Client: A tryptophan, one of an adjacent pair, marks this site on bacterial superoxide dismutase. The target reads: MYRVIEMYGDYEPWWFIEGWEEDVIMSQSFDKYYDALKYYKSCWFELEKKNPLYKSRSDLMTIFWDPADKRWCDECDEYLQQYHSLALLQDEQVIPDEKLRPGYEKQTGQEKHRSCRMKWR

The starting nanobody, numbered sequentially rather than by an antibody scheme, reads: QVQLQESGGGLVQPGGSLRLSCAASGLTIRNYILSWYRQAPGKERELVATTDPFGDDTQYADSVKGRFTISRDNAKNTVSLQMNSLKPEDTAVYYCNLLYNVLGQRSEYWGQGTQVTVSS

Computed backbone of the complex, before any changes:
């Protein structure tokens, strides 16, 4: 069972911060890996059209963001970068090593954003 | 049964180096978020370094950035913290932490801690 999820919120998808499921805005399940992968790629190109920056990983997770899309965080006393994110999961887990896609690894720019991960306890 | 065993702590002079290691048994660390926390006397525990399950996104507290390096070794089932240019303010008990939190399935494990003391 494969699942493609899209999220929007404070965190990169790979942290799975407690309550992360509330950030999910789309979820689609597939029996076949290549059907899930085709759907992942379709969503990827749509998000690329809407966001100037991305970081795409070989484990089929991507963050997309616009530097202007920030939200004030009272508990952090700073603005937090907002991310649109995609992930392809297998059996409710990150994909196994044999399914890594090195050709998907790419990113725009060299901007580094400190995620709220360091503020979370 | 899951066990996390830290090692590598000790007494070191300012400017010195230590390498902490956390060996896991009873689970495979792949798919876990790996972290090092520390707690100095009279202070709250703080996140020092963390790395995502793929090992691609690594974050450090500002006070240790450039001096400390977290690393994961899935084959040896260990997470490590290389600590260079140590300062007295790095004195604390250091804990390794493993976290898995996917689709409402949460598992979190803590080591027992290893003391690091930086003093002349």
């Amino acid at each position: 069972m494969y699942r493609v999820i899209e999220m929007y919120g404070d965190y990169e998808p790979w942290w799975f911060i407690e309550g992360w499921e509330e950030d999910v805005i789309m979820s689609q399940s597939f029996d076949k890996y290549y059907d899930a992968l085709k759907y992942y790629k379709s969503c990827w190109f749509e998000l690329e059209k809407k966001n100037p920056l991305y970081k795409s990983r070989s484990d089929l997770m991507t963050i997309f963001w616009d530097p202007a899309d920030k939200r004030w965080c009272d508990e952090c006393d700073e603005y937090l970068q907002q991310y649109h994110s995609l992930a392809l999961l297998q059996d409710e887990q990150v994909i196994p090593d044999e399914k890594l896609r090195p050709g998907y690894e790419k990113q725009t720019g060299q901007e580094k954003h400190r995620s709220c991960r360091m503020k979370w306890r | 049964q899951v066990q996390l065993q830290e090692s590598g702590g000790g007494l070191v002079q300012p400017g010195g180096s230590l390498r902490l290691s956390c060996a896991a048994s009873g689970l495979t660390i792949r798919n876990y978020i790996l972290s090092w926390y520390r707690q100095a006397p009279g202070k709250e525990r703080e996140l020092v370094a963390t790395t995502d399950p793929f090992g691609d996104d690594t974050q450090y507290a500002d006070s240790v950035k450039g001096r400390f390096t977290i690393s994961r070794d899935n084959a040896k089932n260990t997470v490590s913290l290389q600590m260079n240019s140590l300062k007295p303010e790095d004195t604390a008990v250091y804990y390794c932490n493993l976290l898995y939190n996917v689709l409402g399935q949460r598992s979190e494990y803590w080591g027992q801690g290893t003391q690091v003391t930086v003093s002349s």

Consultant: That is target Trp15, which lies with Trp14 against the binder's CDR2. The structures and binding effects here are computed, and none is measured.

Client: What does Asn31→His + Asp57→Arg + Leu103→His do, one change per CDR?

Consultant: The modelled interaction gets far weaker, and no reliable pose emerges. Originally, Asn31 hydrogen-bonds to target Gln93, Asp57 to target Trp14, and Leu103 rests on target Glu92. No single change can be blamed.

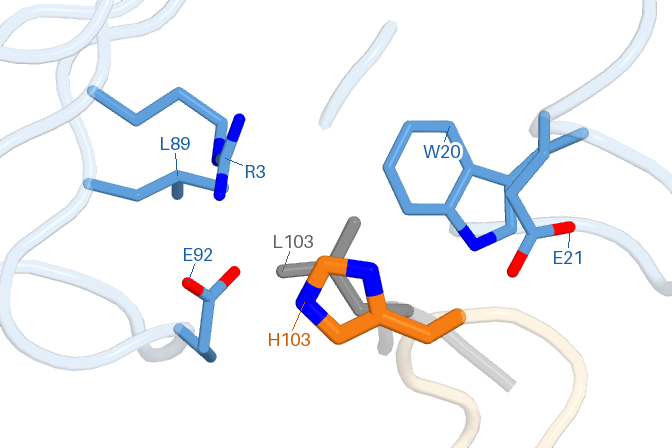
Leu103→His near target Trp20 and Glu92, overlaid on the earlier pose, with the old side chain gray, the new orange and the target blue. Dashes in these pictures mark polar contacts in a single prediction; a bond that most other predictions lack is treated as absent in the text.

Client: And Pro53→Thr, in CDR2?

Consultant: The modelled interaction gets stronger. Proline only grazes target Trp14, whereas threonine nestles against target Phe16 and Val94, probably helped by its methyl group. Binder Asn31 also gains a hydrogen bond to the Val94 backbone. This becomes the current lead.

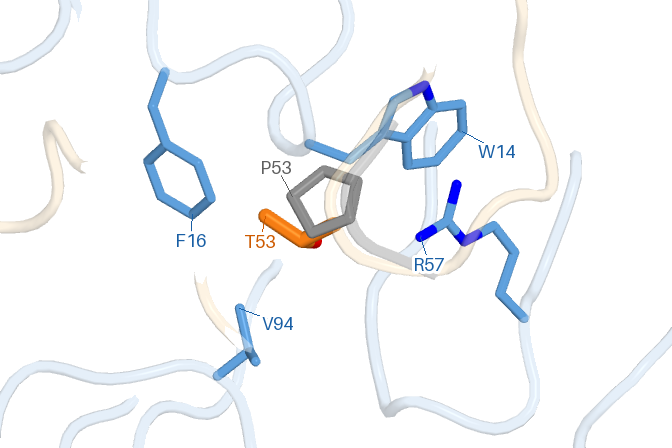
Pro53→Thr with target Trp14, Phe16 and Val94.

Client: Next door, Asp52→His?

Consultant: Predicted binding is much weaker, with no dependable pose. Aspartate lies against both target tryptophans and forms a salt bridge with target Arg57. A mostly neutral ring presumably cannot replace that charge.

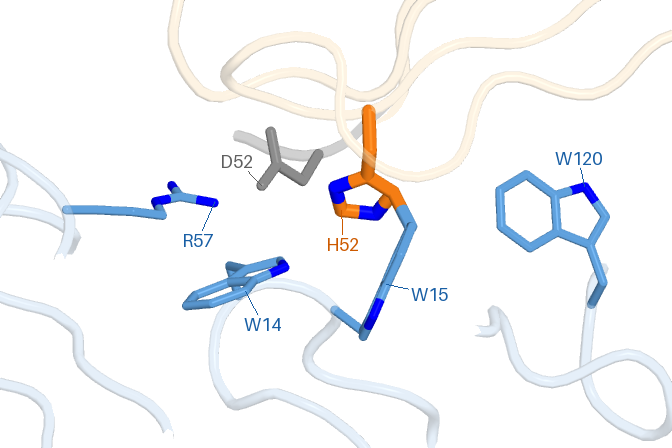
Asp52→His with target Trp14, Trp15 and Arg57.

Client: How about Asp57→Tyr, also in CDR2?

Consultant: It greatly weakens the modelled interaction and leaves the pose uncertain. The lead's aspartate hydrogen-bonds to target Trp14 and Trp15, which may matter more than any stacking an aromatic ring could offer.

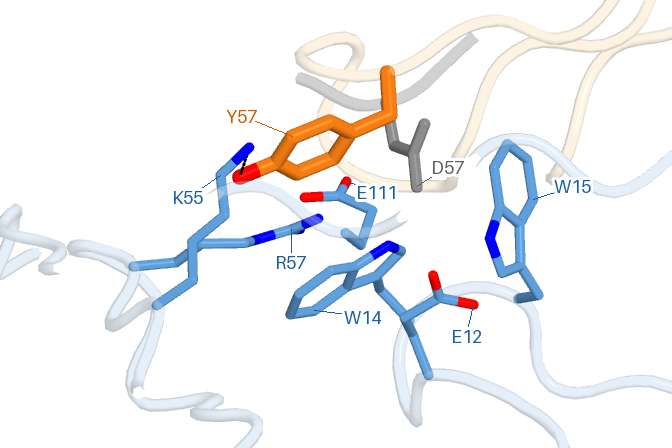
Asp57→Tyr with target Glu12, Trp14 and Trp15.

Client: What about Ile29→Phe + Asp52→Glu + Ser107→Asp?

Consultant: The modelled interaction gets weaker. Glutamate keeps the tryptophan contacts and the bridge to target Arg57, while binder positions 29 and 107 make no lasting contact before or after. Binder Asn31 loses its hydrogen bonds to target Gln93 and Val94, but which change causes that is unclear.

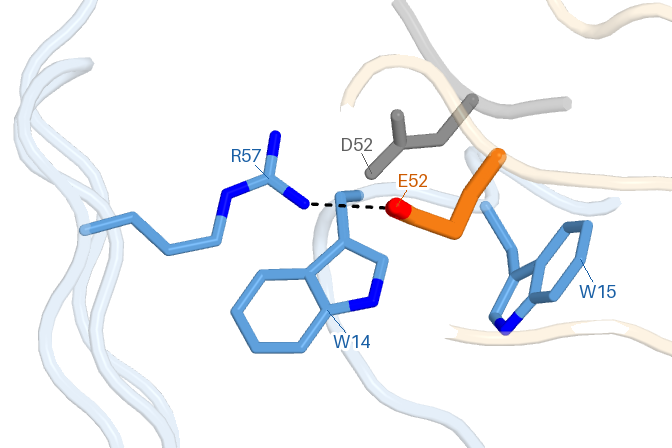
Asp52→Glu with target Trp14, Trp15 and Arg57.

Client: Suppose the candidate is Asn31→Ile + Thr50→Ser + Asp57→Phe?

Consultant: Expect a far weaker interaction, without a credible pose. Isoleucine and phenylalanine side chains cannot hydrogen-bond as Asn31 and Asp57 do, and serine offers target Trp15 less surface than threonine. Any of these could contribute.

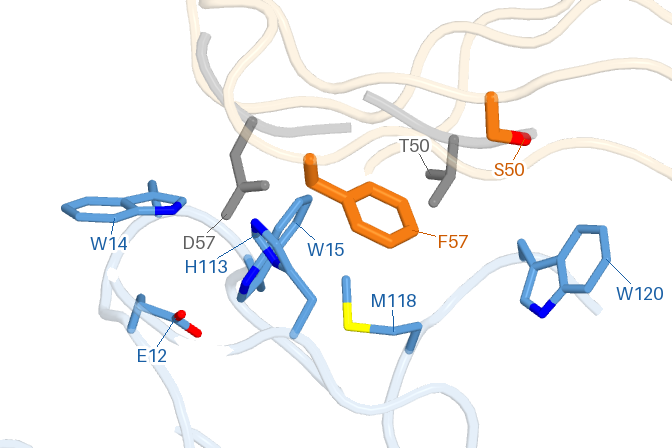
Asp57→Phe + Thr50→Ser with target Trp14, Trp15 and Met118.

Client: And Asp52→Pro + Thr53→Val + Asn101→Gln?

Consultant: The modelled interaction weakens sharply. Valine still meets target Phe16 and Val94, but proline gives up the bridge to target Arg57, and CDR3's Gln101 loses the hydrogen bond to target Trp20. Binder Asp57 takes over from Asp56 in pairing with Arg57, apparently without making up the loss.

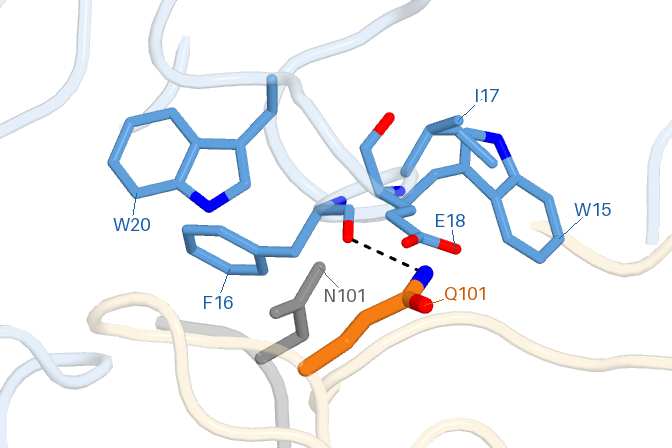
Asn101→Gln with target Phe16, Ile17 and Trp20.

Client: What follows from Arg30→Ser, in CDR1?

Consultant: A weaker modelled interaction. Arginine reaches target Asp97 for a salt bridge and hydrogen-bonds to the target's Ile95 backbone. Serine, short and uncharged, merely brushes target Val94.

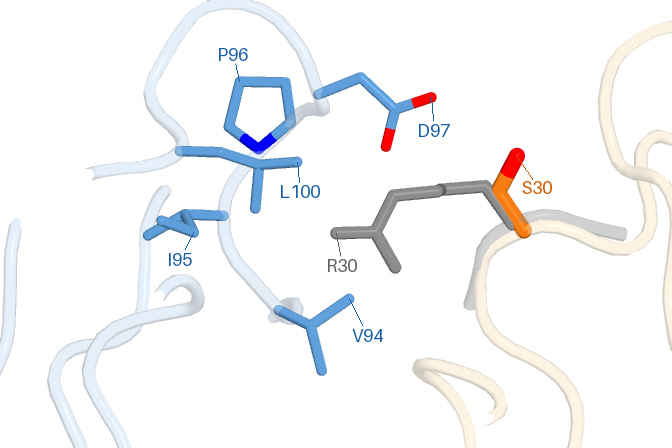
Arg30→Ser with target Val94, Ile95 and Asp97.

Client: How does Asp56→Gln + Asn101→His + Glu108→Tyr fare?

Consultant: Predicted binding gets far weaker. Gln56 trades salt bridges with target Lys55 and Arg57 for neutral hydrogen bonds. His101 touches target Phe16 and Trp20 but no longer hydrogen-bonds to them, and binder position 108 stays peripheral. The lost polar pairings are plausible causes, though neither is isolated.

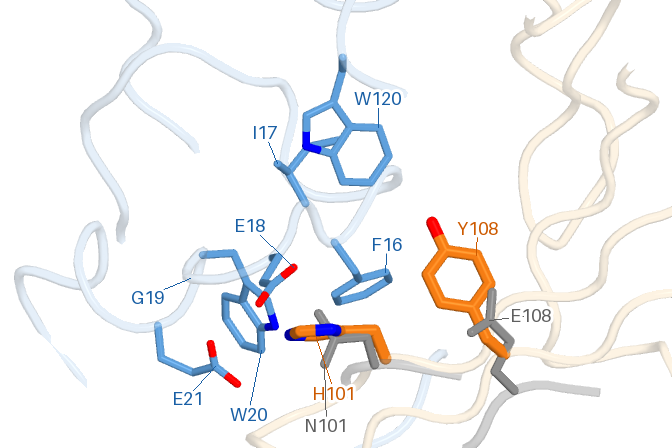
Asn101→His + Glu108→Tyr with target Phe16, Trp20 and Trp120.

Client: And Thr50→Ile + Thr51→Asn + Asp52→Asn, consecutive in CDR2?

Consultant: The modelled interaction is much weaker, and no convincing pose remains. In the lead, Thr50 leans on target Trp15, which Thr51 scarcely reaches. Asn52 keeps aspartate's shape without its charge, so losing the bridge to target Arg57 is one possible explanation.

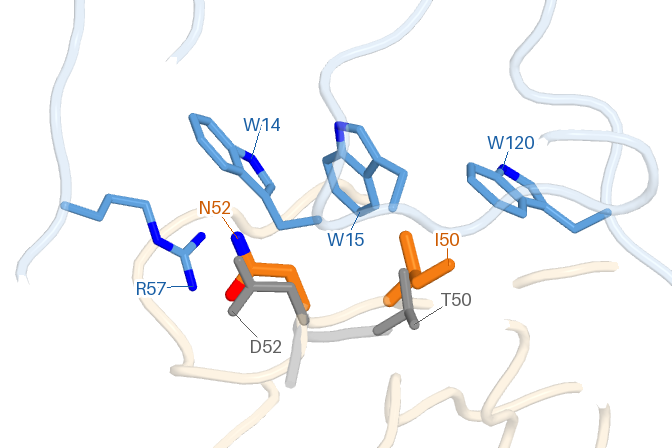
Asp52→Asn + Thr50→Ile with target Trp14, Trp15 and Arg57.

Client: What does Val102→Glu do in CDR3?

Consultant: It makes the modelled interaction far weaker. Valine sits against target Phe16 and Glu92; glutamate keeps only Phe16, and binder Asn31 and Thr53 let go of target Val94. Repulsion from Glu92 is a reasonable inference.

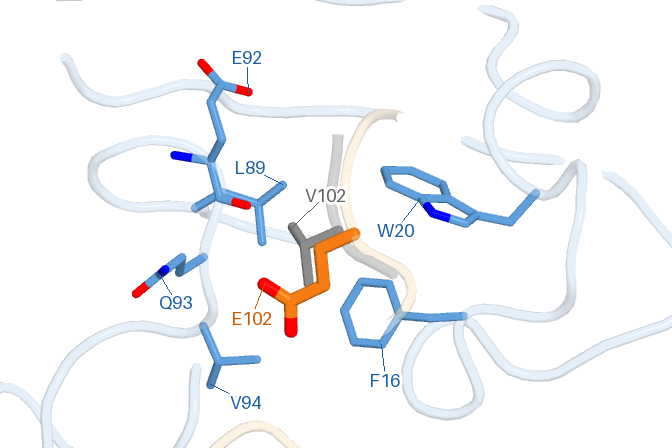
Val102→Glu with target Phe16, Glu92 and Val94.

Client: Then Asn31→Thr + Asp52→Glu + Asn101→Leu?

Consultant: Far weaker in the prediction, with no trustworthy pose. Leucine lacks the amide that suits the target's Phe16 backbone, and threonine may not reproduce Asn31's bonds to target Gln93 and Val94. Glu52's share cannot be separated.

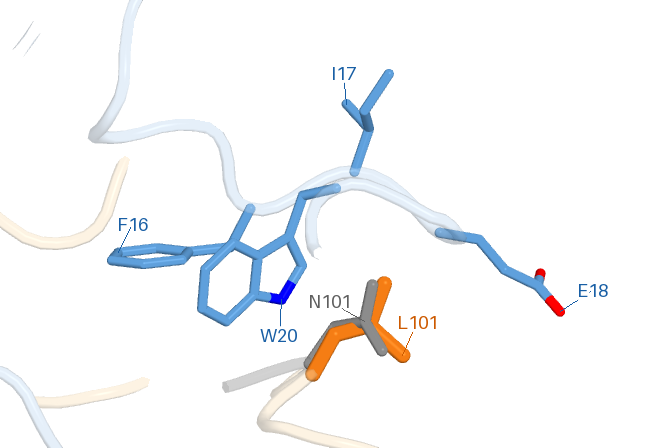
Asn101→Leu with target Phe16, Glu18 and Trp20.

Client: Back in CDR2, Phe54→His?

Consultant: The modelled interaction gets weaker. Phenylalanine lies across target Arg57, Asp59 and Leu100. Histidine hydrogen-bonds to Asp59 but leaves the other two, suggesting that nonpolar contact is worth more here.

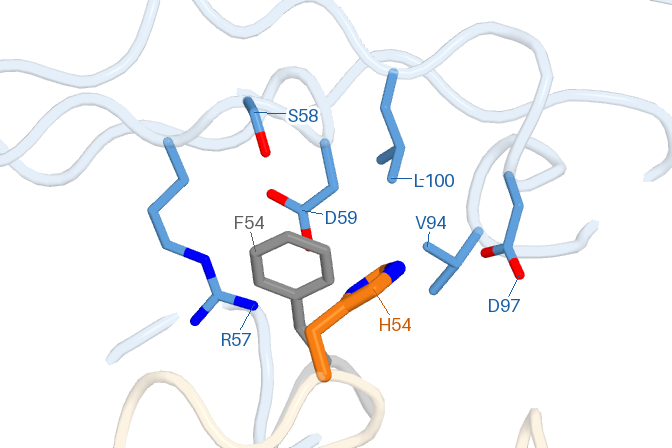
Phe54→His with target Arg57, Asp59 and Leu100.

Client: And Asp56→Glu?

Consultant: The modelled interaction is essentially unchanged, so the lead stays. Either acid bridges to target Lys55 and Arg57, whose flexible side chains can probably accommodate the extra length.

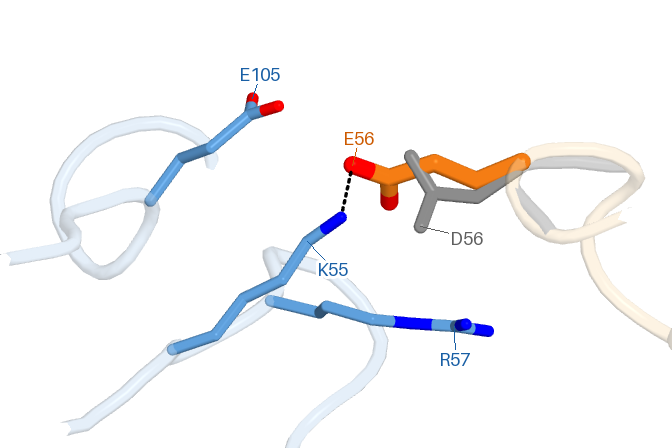
Asp56→Glu with target Lys55, Arg57 and Glu105.

Client: What about Asn101→Gln alone?

Consultant: That weakens the modelled interaction. Glutamine still hydrogen-bonds to the target's Phe16 backbone, but the binder's backbone bond to target Trp20 disappears. The longer side chain may nudge the loop out of position.

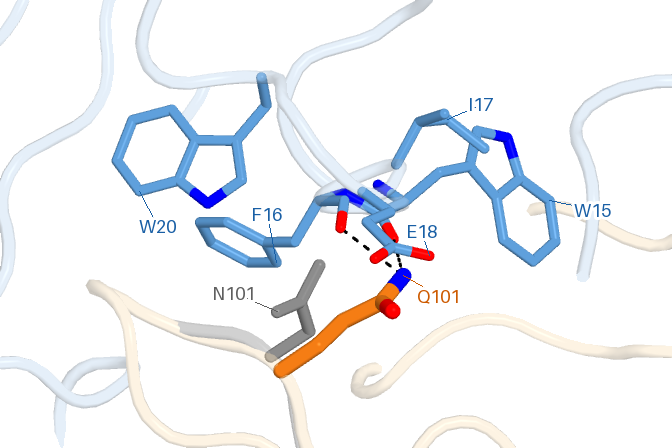
Asn101→Gln with target Phe16, Glu18 and Trp20.

Client: How does Phe54→Leu compare?

Consultant: The modelled interaction gets stronger, making this the current lead. Leucine touches the same target Arg57, Asp59 and Leu100. A smaller nonpolar side chain may fit more comfortably, but the contacts alone do not explain the gain.

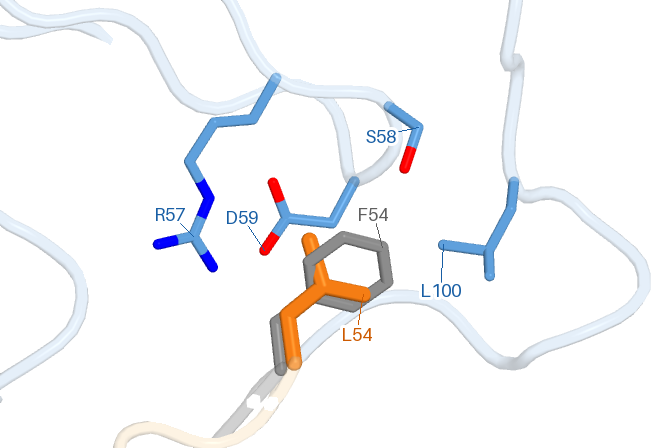
Phe54→Leu with target Arg57, Asp59 and Leu100.

Client: And Asp52→Glu + Val102→His + Gly104→Lys?

Consultant: Predicted binding strengthens, and all three enter the current lead. Glu52 keeps the bridge to target Arg57, despite nearing target Asp59. His102 stays on target Phe16 and adds a hydrogen bond to the target's Glu92 backbone. Lys104 bonds through its own backbone to target Glu21, which glycine hardly touches in the previous lead. The credit belongs to the set, especially as Glu52 also appears in weaker candidates.

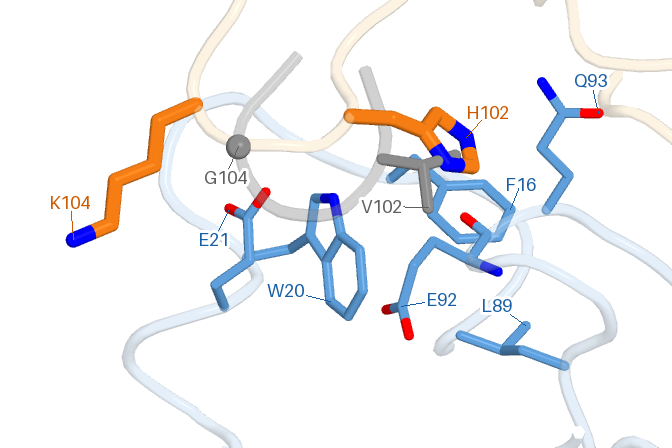
Val102→His + Gly104→Lys with target Phe16, Glu21 and Glu92.

Client: What happens with Thr53→Ala?

Consultant: The modelled interaction gets weaker. Alanine loses target Phe16 and only skims Val94, and binder Arg30 and Asn31 lose their contacts with Val94 too. It seems too small to fill threonine's space.

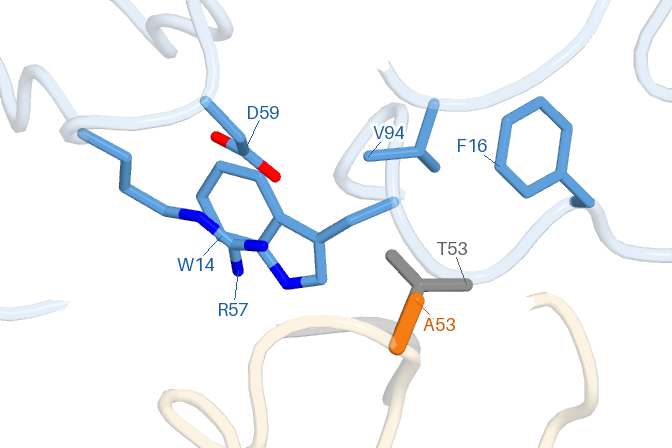
Thr53→Ala with target Trp14, Phe16 and Val94.

Client: Which design comes out best overall?

Consultant: The one carrying Asp52→Glu + Pro53→Thr + Phe54→Leu + Val102→His + Gly104→Lys. Its modelled interaction is far stronger than the starting nanobody's, and its pose is predicted with confidence. It reads: QVQLQESGGGLVQPGGSLRLSCAASGLTIRNYILSWYRQAPGKERELVATTETLGDDTQYADSVKGRFTISRDNAKNTVSLQMNSLKPEDTAVYYCNLLYNHLKQRSEYWGQGTQVTVSS

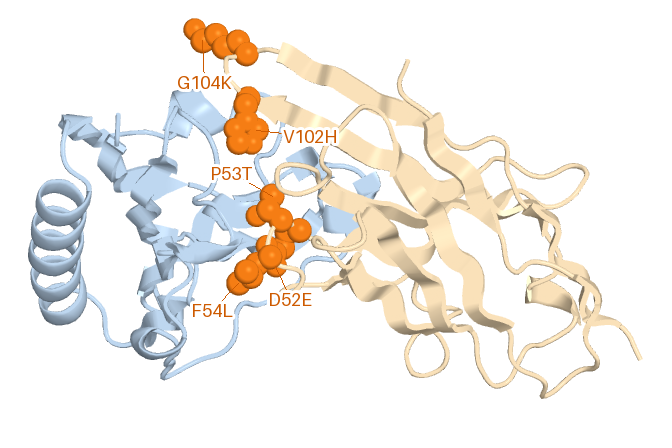
The final complex, with the target pale blue, the binder pale orange and side chains that differ from the start as orange spheres.

Client: So what does this target want from a binder?

Consultant: The predictions favor an acidic CDR2: aspartate or glutamate at 52 and 56 facing target Arg57 and Lys55, and Asp57 hydrogen-bonding to target Trp14 and Trp15. Between them, binder Thr53 fills the space by target Phe16 and Val94, and Leu54 supplies nonpolar contact with target Leu100.

In CDR1, they favor Arg30 reaching target Asp97, with Asn31 retained beside target Gln93, though that asparagine is never changed alone. In CDR3, they favor Asn101 against target Phe16 and Trp20, with His102 and Lys104 supported only in combination with Glu52.

On the binder, they argue against histidine at 52 or 54, aromatics at 57, shrinking 30 or 53, lengthening 101, and an acid at 102 beside target Glu92.